The target was a JAB domain-containing protein. Its binding site was made mostly of loops, with a helix face and a few strand residues alongside, and the binder was an 86-residue minibinder.

Target sequence: MLQYLNNRIVWKENDKAYDGAISESVIAAWFGFRQSHVRSKEAGGILLGRYYPDSHTILVDDLTTPMFRDKRTRTTFFRSKSHDKALKKYWKDTKGFGGLLGLWHTHPEPKPNPSNTDLNDLASQFTSSKYLSERILYVIVGTSHIGFWIAYSQTSRIFLGYLPFYNKDD

Starting binder: MTREEAYAEMLRRVLENRRDPSFRARRRVVVEGKEYELVLYPYGRHVIAELSRGGDVRRLFLRLPLDPERKARRIVRMVDFAADDD

Backbone model:
Amino acid sequence: MLQYLNNRIVWKENDKAYDGAISESVIAAWFGFRQSHVRSKEAGGILLGRYYPDSHTILVDDLTTPMFRDKRTRTTFFRSKSHDKALKKYWKDTKGFGGLLGLWHTHPEPKPNPSNTDLNDLASQFTSSKYLSERILYVIVGTSHIGFWIAYSQTSRIFLGYLPFYNKDD
Amino acid sequence: MTREEAYAEMLRRVLENRRDPSFRARRRVVVEGKEYELVLYPYGRHVIAELSRGGDVRRLFLRLPLDPERKARRIVRMVDFAADDD
Repeated sequence: MLQYLNNRIVWKENDKAYDGAISESVIAAWFGFRQSHVRSKEAGGILLGRYYPDSHTILVDDLTTPMFRDKRTRTTFFRSKSHDKALKKYWKDTKGFGGLLGLWHTHPEPKPNPSNTDLNDLASQFTSSKYLSERILYVIVGTSHIGFWIAYSQTSRIFLGYLPFYNKDD
Repeated sequence: MTREEAYAEMLRRVLENRRDPSFRARRRVVVEGKEYELVLYPYGRHVIAELSRGGDVRRLFLRLPLDPERKARRIVRMVDFAADDD
């Protein structure tokens, strides 16, 4: 079940040994990068955190966001090497207990679905050497909802669901 | 012997000894003039690959069951990424 709990996003993969959590600071960053205007550029980055092999749990506690050398349009986002530098710093700062857990990017529609290009990009990540484990969290941030996927291989992935952004000021 | 073949052999040794939680397969690895220690060991339903140099540690969690030849390639790529200075 994918849900908000204590200002974090949490999920349990039914009938599987996996679950996870995403910190409030990551959610706040996603809210700030929504493509709320017709000229809003696509944003994205990497998801950082820890993998706990005993419980098969991931905890996303940090992310990267668009950087100066990234190439961005309204419909595209290409990460520069600056994100790799941030990953290596995260490894050092966490003394190797943290690493790369997934990817995020934005869509201009309220409730996002991955395009064929998105799915091909996600599949290609399985040739990457950068991930902490063999499981990739994939997040697409729409204007009103966040969509969550987990990929286990180039061809195997599950949809965890959508969550709406909530407004704490209400 | 290639790095890939050496890492596959390390993985096989870990799998053969996976009931010994103290078992370690170790290898000194030099890439682009940088010296690393690579340690592979069993941990529950995983093999953990640790790559270290000068107090910096990077980890890869490889879930069981695994194919040593296929997973050795992931270790090669992890080492190469660690050595890449940009």

Every structure and binding outcome here was computed, not measured.

The binder's fourth strand formed backbone hydrogen bonds with target G96 and L132, while its second helix lay against the target's helix around W91 and loop around S129. Each variant was built on, and compared with, the best design so far, called the reference.

The first variant was R58M+F61A+R77K. On the fourth strand, R58 had rested on target W91, and F61 on target Y51, P53 and L132. On the second helix, R77 had hydrogen-bonded to target T127 and S129. Carrying these edits, the binder was predicted to be far weaker. It could not be placed reliably, leaving no new contacts to interpret.

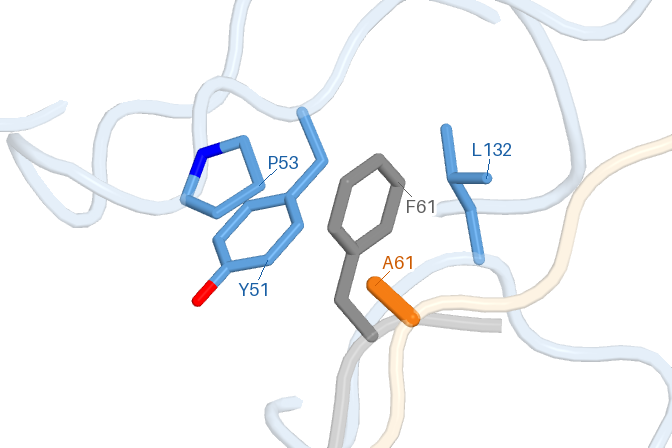
Binder edit F61A, with the old side chain gray, the new one orange, and target Y51, P53 and L132 blue. These views use one predicted model apiece and draw its polar contacts as dashes; the discussion ignores those that don't recur across predictions.

F61A+R77K changed the same ring and helix arginine while leaving binder R58 alone. The model expected greatly diminished binding, again with an uncertain placement, so the loss did not require R58M. Stripping a ring from a hydrophobic patch was a plausible cause, though the lysine could have contributed.

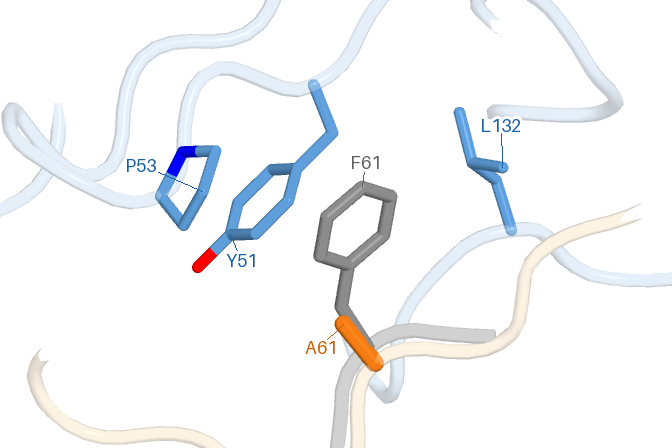
F61A laid onto the reference pose, beside target Y51, P53 and L132.

Y43S+R63P replaced a second-strand tyrosine lying on target P53 and D54, and a fourth-strand arginine hydrogen-bonded to target Y18 and E134. This variant was modelled to bind about as tightly as the reference. Binder S43 made no lasting contact and P63 leaned on target E134, suggesting that the old hydrogen bonds were dispensable.

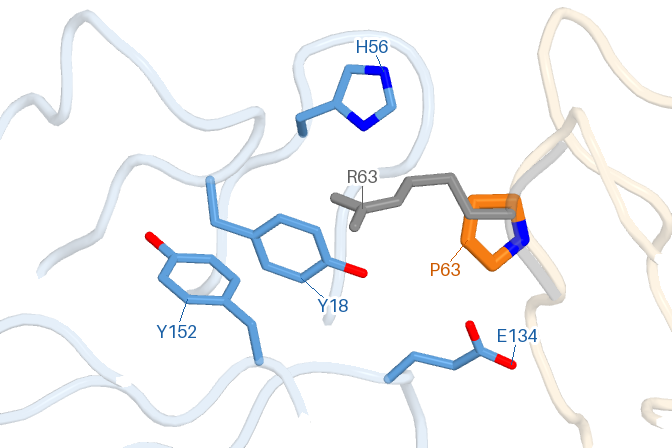
R63P with target Y18, H56, E134 and Y152.

Next came F61I+F81E. Binder F61 had covered the patch around target Y51, while F81, on the second helix, had nestled among target D84, L87, K88, W91 and K130. The pair hurt predicted binding and left no trustworthy pose. Isoleucine may have covered its patch poorly, or glutamate may have put a charge where a nonpolar ring fitted better.

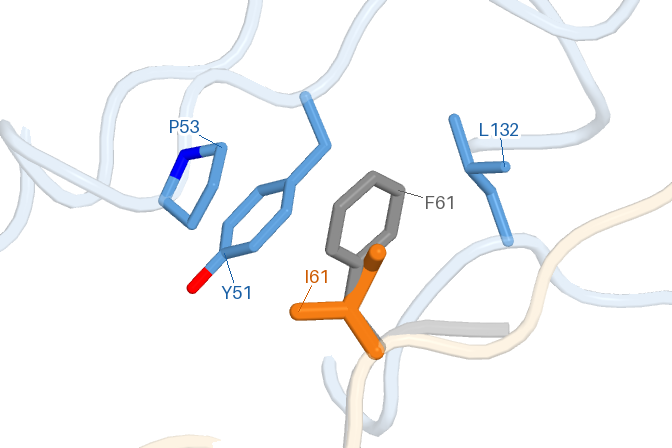
F61I laid onto the reference pose, with target Y51, P53 and L132.

L51A+R58M altered a third-strand leucine with no persistent target contact and the arginine on target W91. Computed affinity stayed near baseline. Methionine still lay against that tryptophan, which suggested the contact needed no charge, and binder R74 gained a hydrogen bond to the backbone of target Y131.

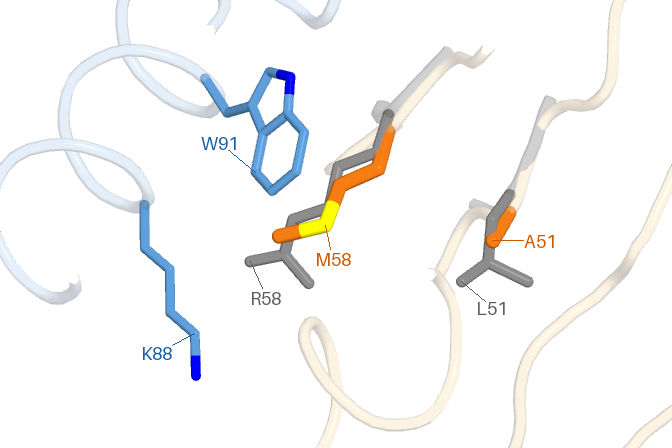
R58M and L51A with target K88 and W91.

F61Y+R77Y+D84S changed the ring on target Y51, the arginine beside target T127, and a binder loop aspartate whose backbone bonded to target K88. With these swapped in, the binder ended up far stronger in the prediction and became the reference. Binder Y61 kept the phenylalanine's contacts, Y77 lay on target T127 and S129, and S84 added a side-chain hydrogen bond to target K88. Binder R63 also reached the backbone of target A17. Aromatic packing and extra hydrogen bonding may both have helped, but no edit was tested alone.

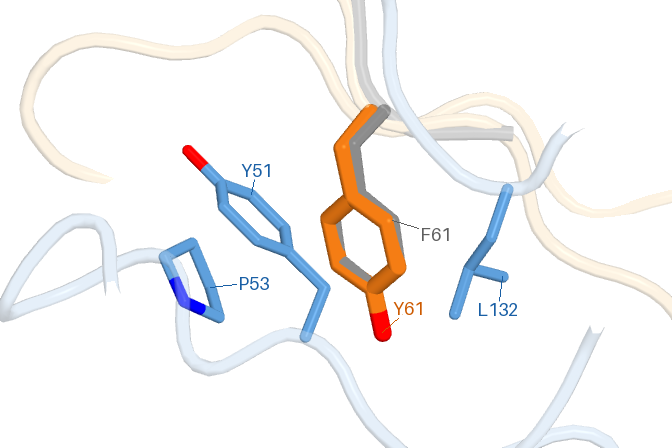
F61Y with target Y51, P53 and L132.

K71R+F81H edited two second-helix residues, a lysine salt-bridged to target E134 and the ring beside target L87 and W91. With this pair, the binder was predicted to be much weaker, and its position was uncertain. The smaller, more polar histidine may have suited that nonpolar surface poorly, although K71R could not be excluded.

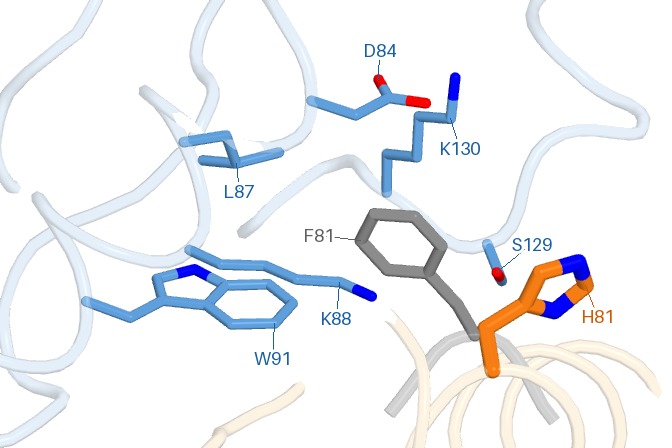
F81H laid onto the reference pose, with target D84, L87, K88, W91, S129 and K130.

Y61A+R63P+Y77K removed both new tyrosines from their contacts, along with an arginine that touched target H56 and bonded to the backbone of target K16 and A17. Given these edits, the model expected sharply reduced binding and offered no reliable pose. Since R63P had been tolerated earlier, the missing rings were the likelier cause.

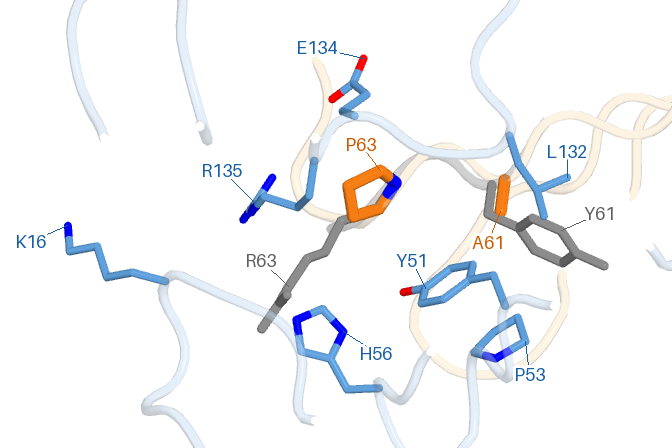
Y61A and R63P with target K16, Y51, P53, H56, L132, E134 and R135.

R59H+R63Q+R74M replaced three arginines. Fourth-strand R59 had bonded to the backbone of target K95 and G96, R63 had sat near the like-charged target R135, and second-helix R74 had grazed target S128 and E134. Modelled binding was about as tight as before. Binder H59 held target G96 and F97, Q63 kept target H56 and E134, and M74 rested on target E134. New contacts elsewhere, including a salt bridge from binder D56 to target K92, may have offset the lost hydrogen bonds.

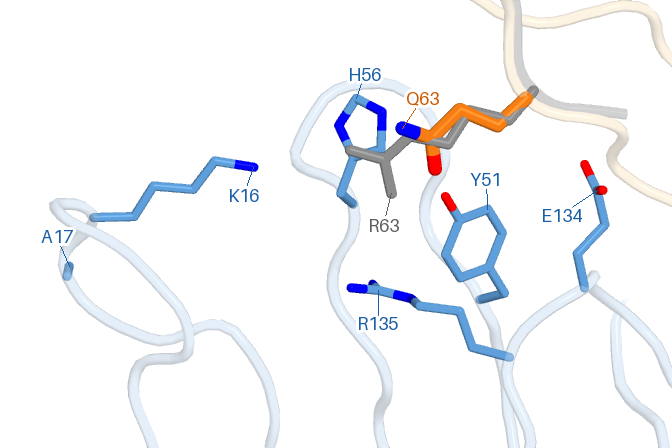
R63Q with target K16, A17, Y51, H56, E134 and R135.

Then came D56E+R58Q on the fourth strand, where D56 had brushed target K92 and R58 had lain on target W91. The pair made little difference to predicted binding. The longer glutamate settled against target K92 and glutamine kept the tryptophan contact, so binder position 58 seemed to accept various flexible side chains.

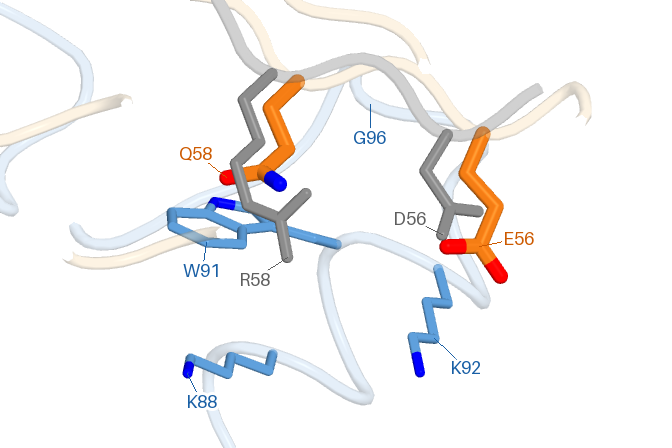
R58Q and D56E with target K88, W91, K92 and G96.

D56E+F81W+D86Y changed the ring on the target helix and two lightly engaged aspartates, D56 near target K92 and the terminal D86 near target K85 and K88. Against the reference, computed affinity fell. Binder Y86 spread over target K81, D84, K85 and K88, but E56 stayed marginal, W81 lacked the old contact with target K88, and R63 lost its bond to target A17. Tryptophan may have been too bulky, or the terminal tyrosine may have disturbed the fit.

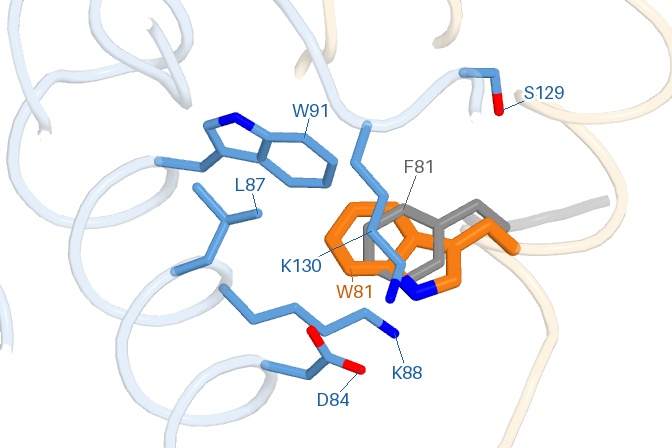
F81W with target D84, L87, K88, W91, S129 and K130.

R58M+R63P replaced the arginines on target W91 and beside target K16, A17 and H56. With both swapped in, the binder was expected to bind much like the reference. Methionine kept the tryptophan contact, proline touched target E134, and binder R45 gained a hydrogen bond to target H56. Neither replaced arginine appeared essential.

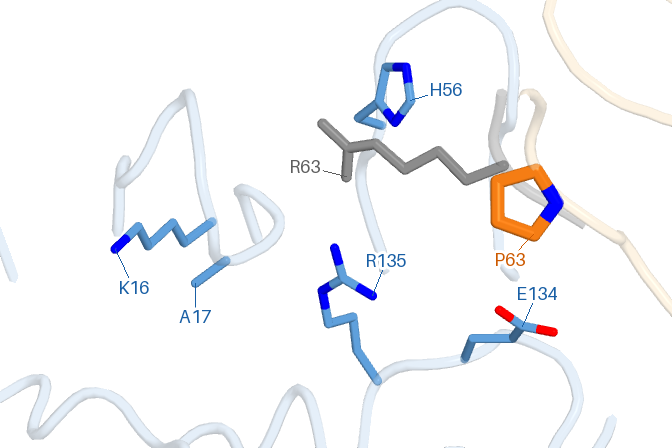
R63P with target K16, A17, H56, E134 and R135.

Y61A+Y77K took the rings off the patches around target Y51 and T127, this time keeping binder R63. Carrying these edits, the binder was predicted to be far weaker, with no dependable placement. The loss therefore needed no proline, and at least one tyrosine seemed important.

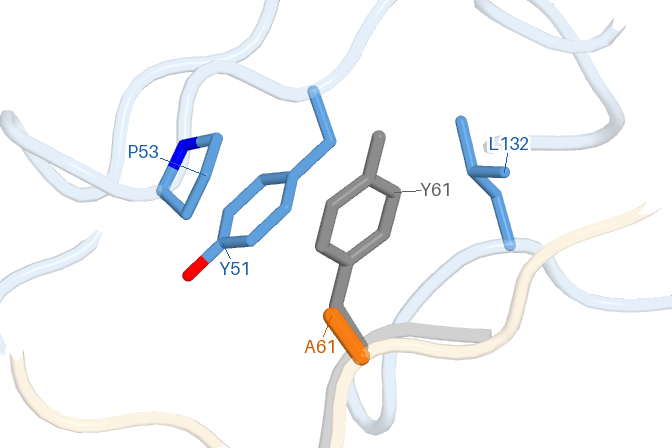
Y61A laid onto the reference pose, beside target Y51, P53 and L132.

R45L+R63H changed a loop arginine that skimmed target H56 and the strand arginine near target R135. The variant was modelled to bind more tightly and became the reference. Binder L45 settled on target H56 and H63 on target E134, while Y61 gained contact with target S133 and Y77 lost its packing on target S129. Easing charge repulsion may have helped, but could not be the whole story, because variants with proline or glutamine at 63 had shown no gain.

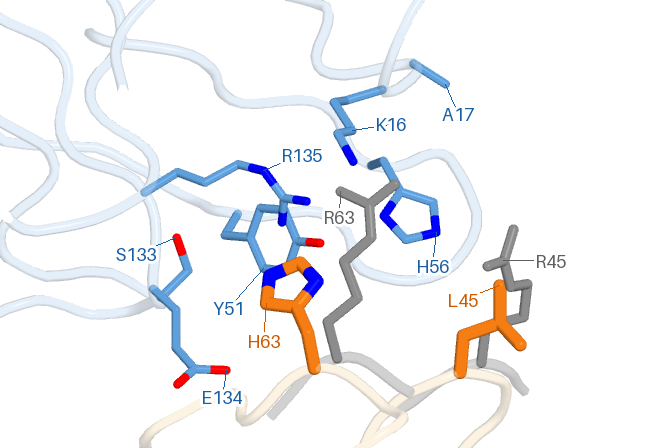
R63H and R45L with target K16, A17, Y51, H56, S133, E134 and R135.

L45R+H63W turned the leucine on target H56 back into arginine and enlarged the ring on target E134. The model expected improved binding, and this became the reference. Binder R45 lay against target H56, while W63 spanned target Y18, H56 and R135, bonded to the backbone of target S133 and kept its backbone bond to target E134. With position 45 restored, tryptophan was the only difference from the F61Y+R77Y+D84S design, so it earned the credit for the gain over that design. Its broad ring probably covered a surface that the other side chains only partly reached.

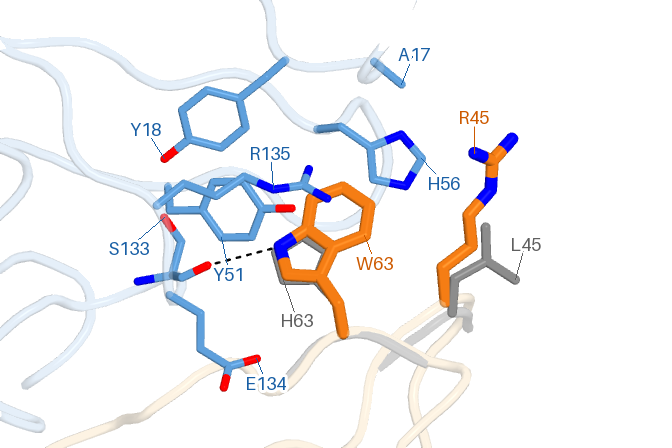
H63W and L45R with target A17, Y18, Y51, H56, S133, E134 and R135.

R74Q+A82Y edited the second helix, where R74 had bonded to the backbone of target F126 and S128, and A82 had just reached target K88. The pair hurt predicted binding badly. Glutamine kept the bond to target F126 but not S128, and tyrosine met target W91 and the backbone of target K130. Binder R59 also lost its bond to target K95. The bulky ring may have shifted the binder, though the shorter reach of glutamine could also have mattered.

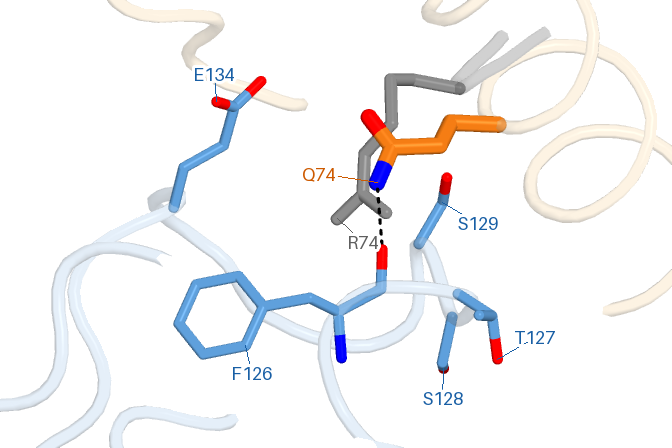
R74Q with target F126, T127, S128, S129 and E134.

The best design overall came from the L45R+H63W variant. It differed from the start by F61Y+R63W+R77Y+D84S and was predicted to bind far better, with a confidently modelled interface.

Final binder: MTREEAYAEMLRRVLENRRDPSFRARRRVVVEGKEYELVLYPYGRHVIAELSRGGDVRRLYLWLPLDPERKARRIVYMVDFAASDD

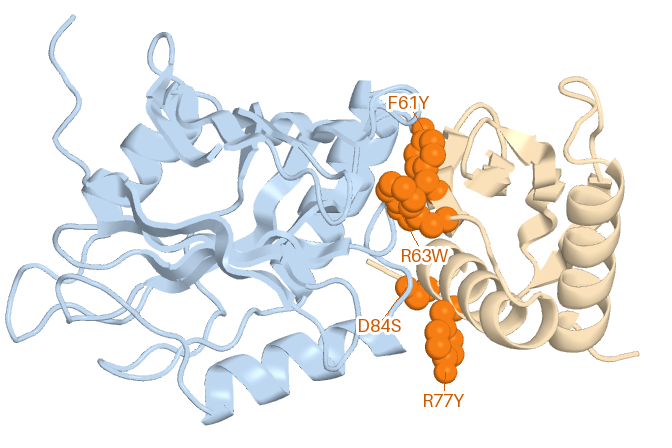
The final complex, with the target pale blue, the binder pale orange, and side chains that differ from the start as orange spheres.

The predictions favored a binder whose strand paired with the backbone of target G96 and L132, supported by four aromatic side chains. These were tyrosine at 61 on target Y51, P53 and L132, tryptophan at 63 across target Y18, H56 and R135, tyrosine at 77 on target T127, and phenylalanine at 81 beside target L87 and W91. Around them, the best design had serine at 84 bonding to target K88, lysine at 71 pairing with target E134, and arginine at 74 reaching the target backbone. Binder positions 43, 56, 58 and 59 tolerated the substitutions tried.

The edits to avoid were all seen in combination, so their individual costs remained uncertain. The predictions disfavored losing the ring at 61, especially alongside lysine at 77, putting a charged, polar or larger side chain at 81, and pairing a bulky residue at 82 with glutamine at 74.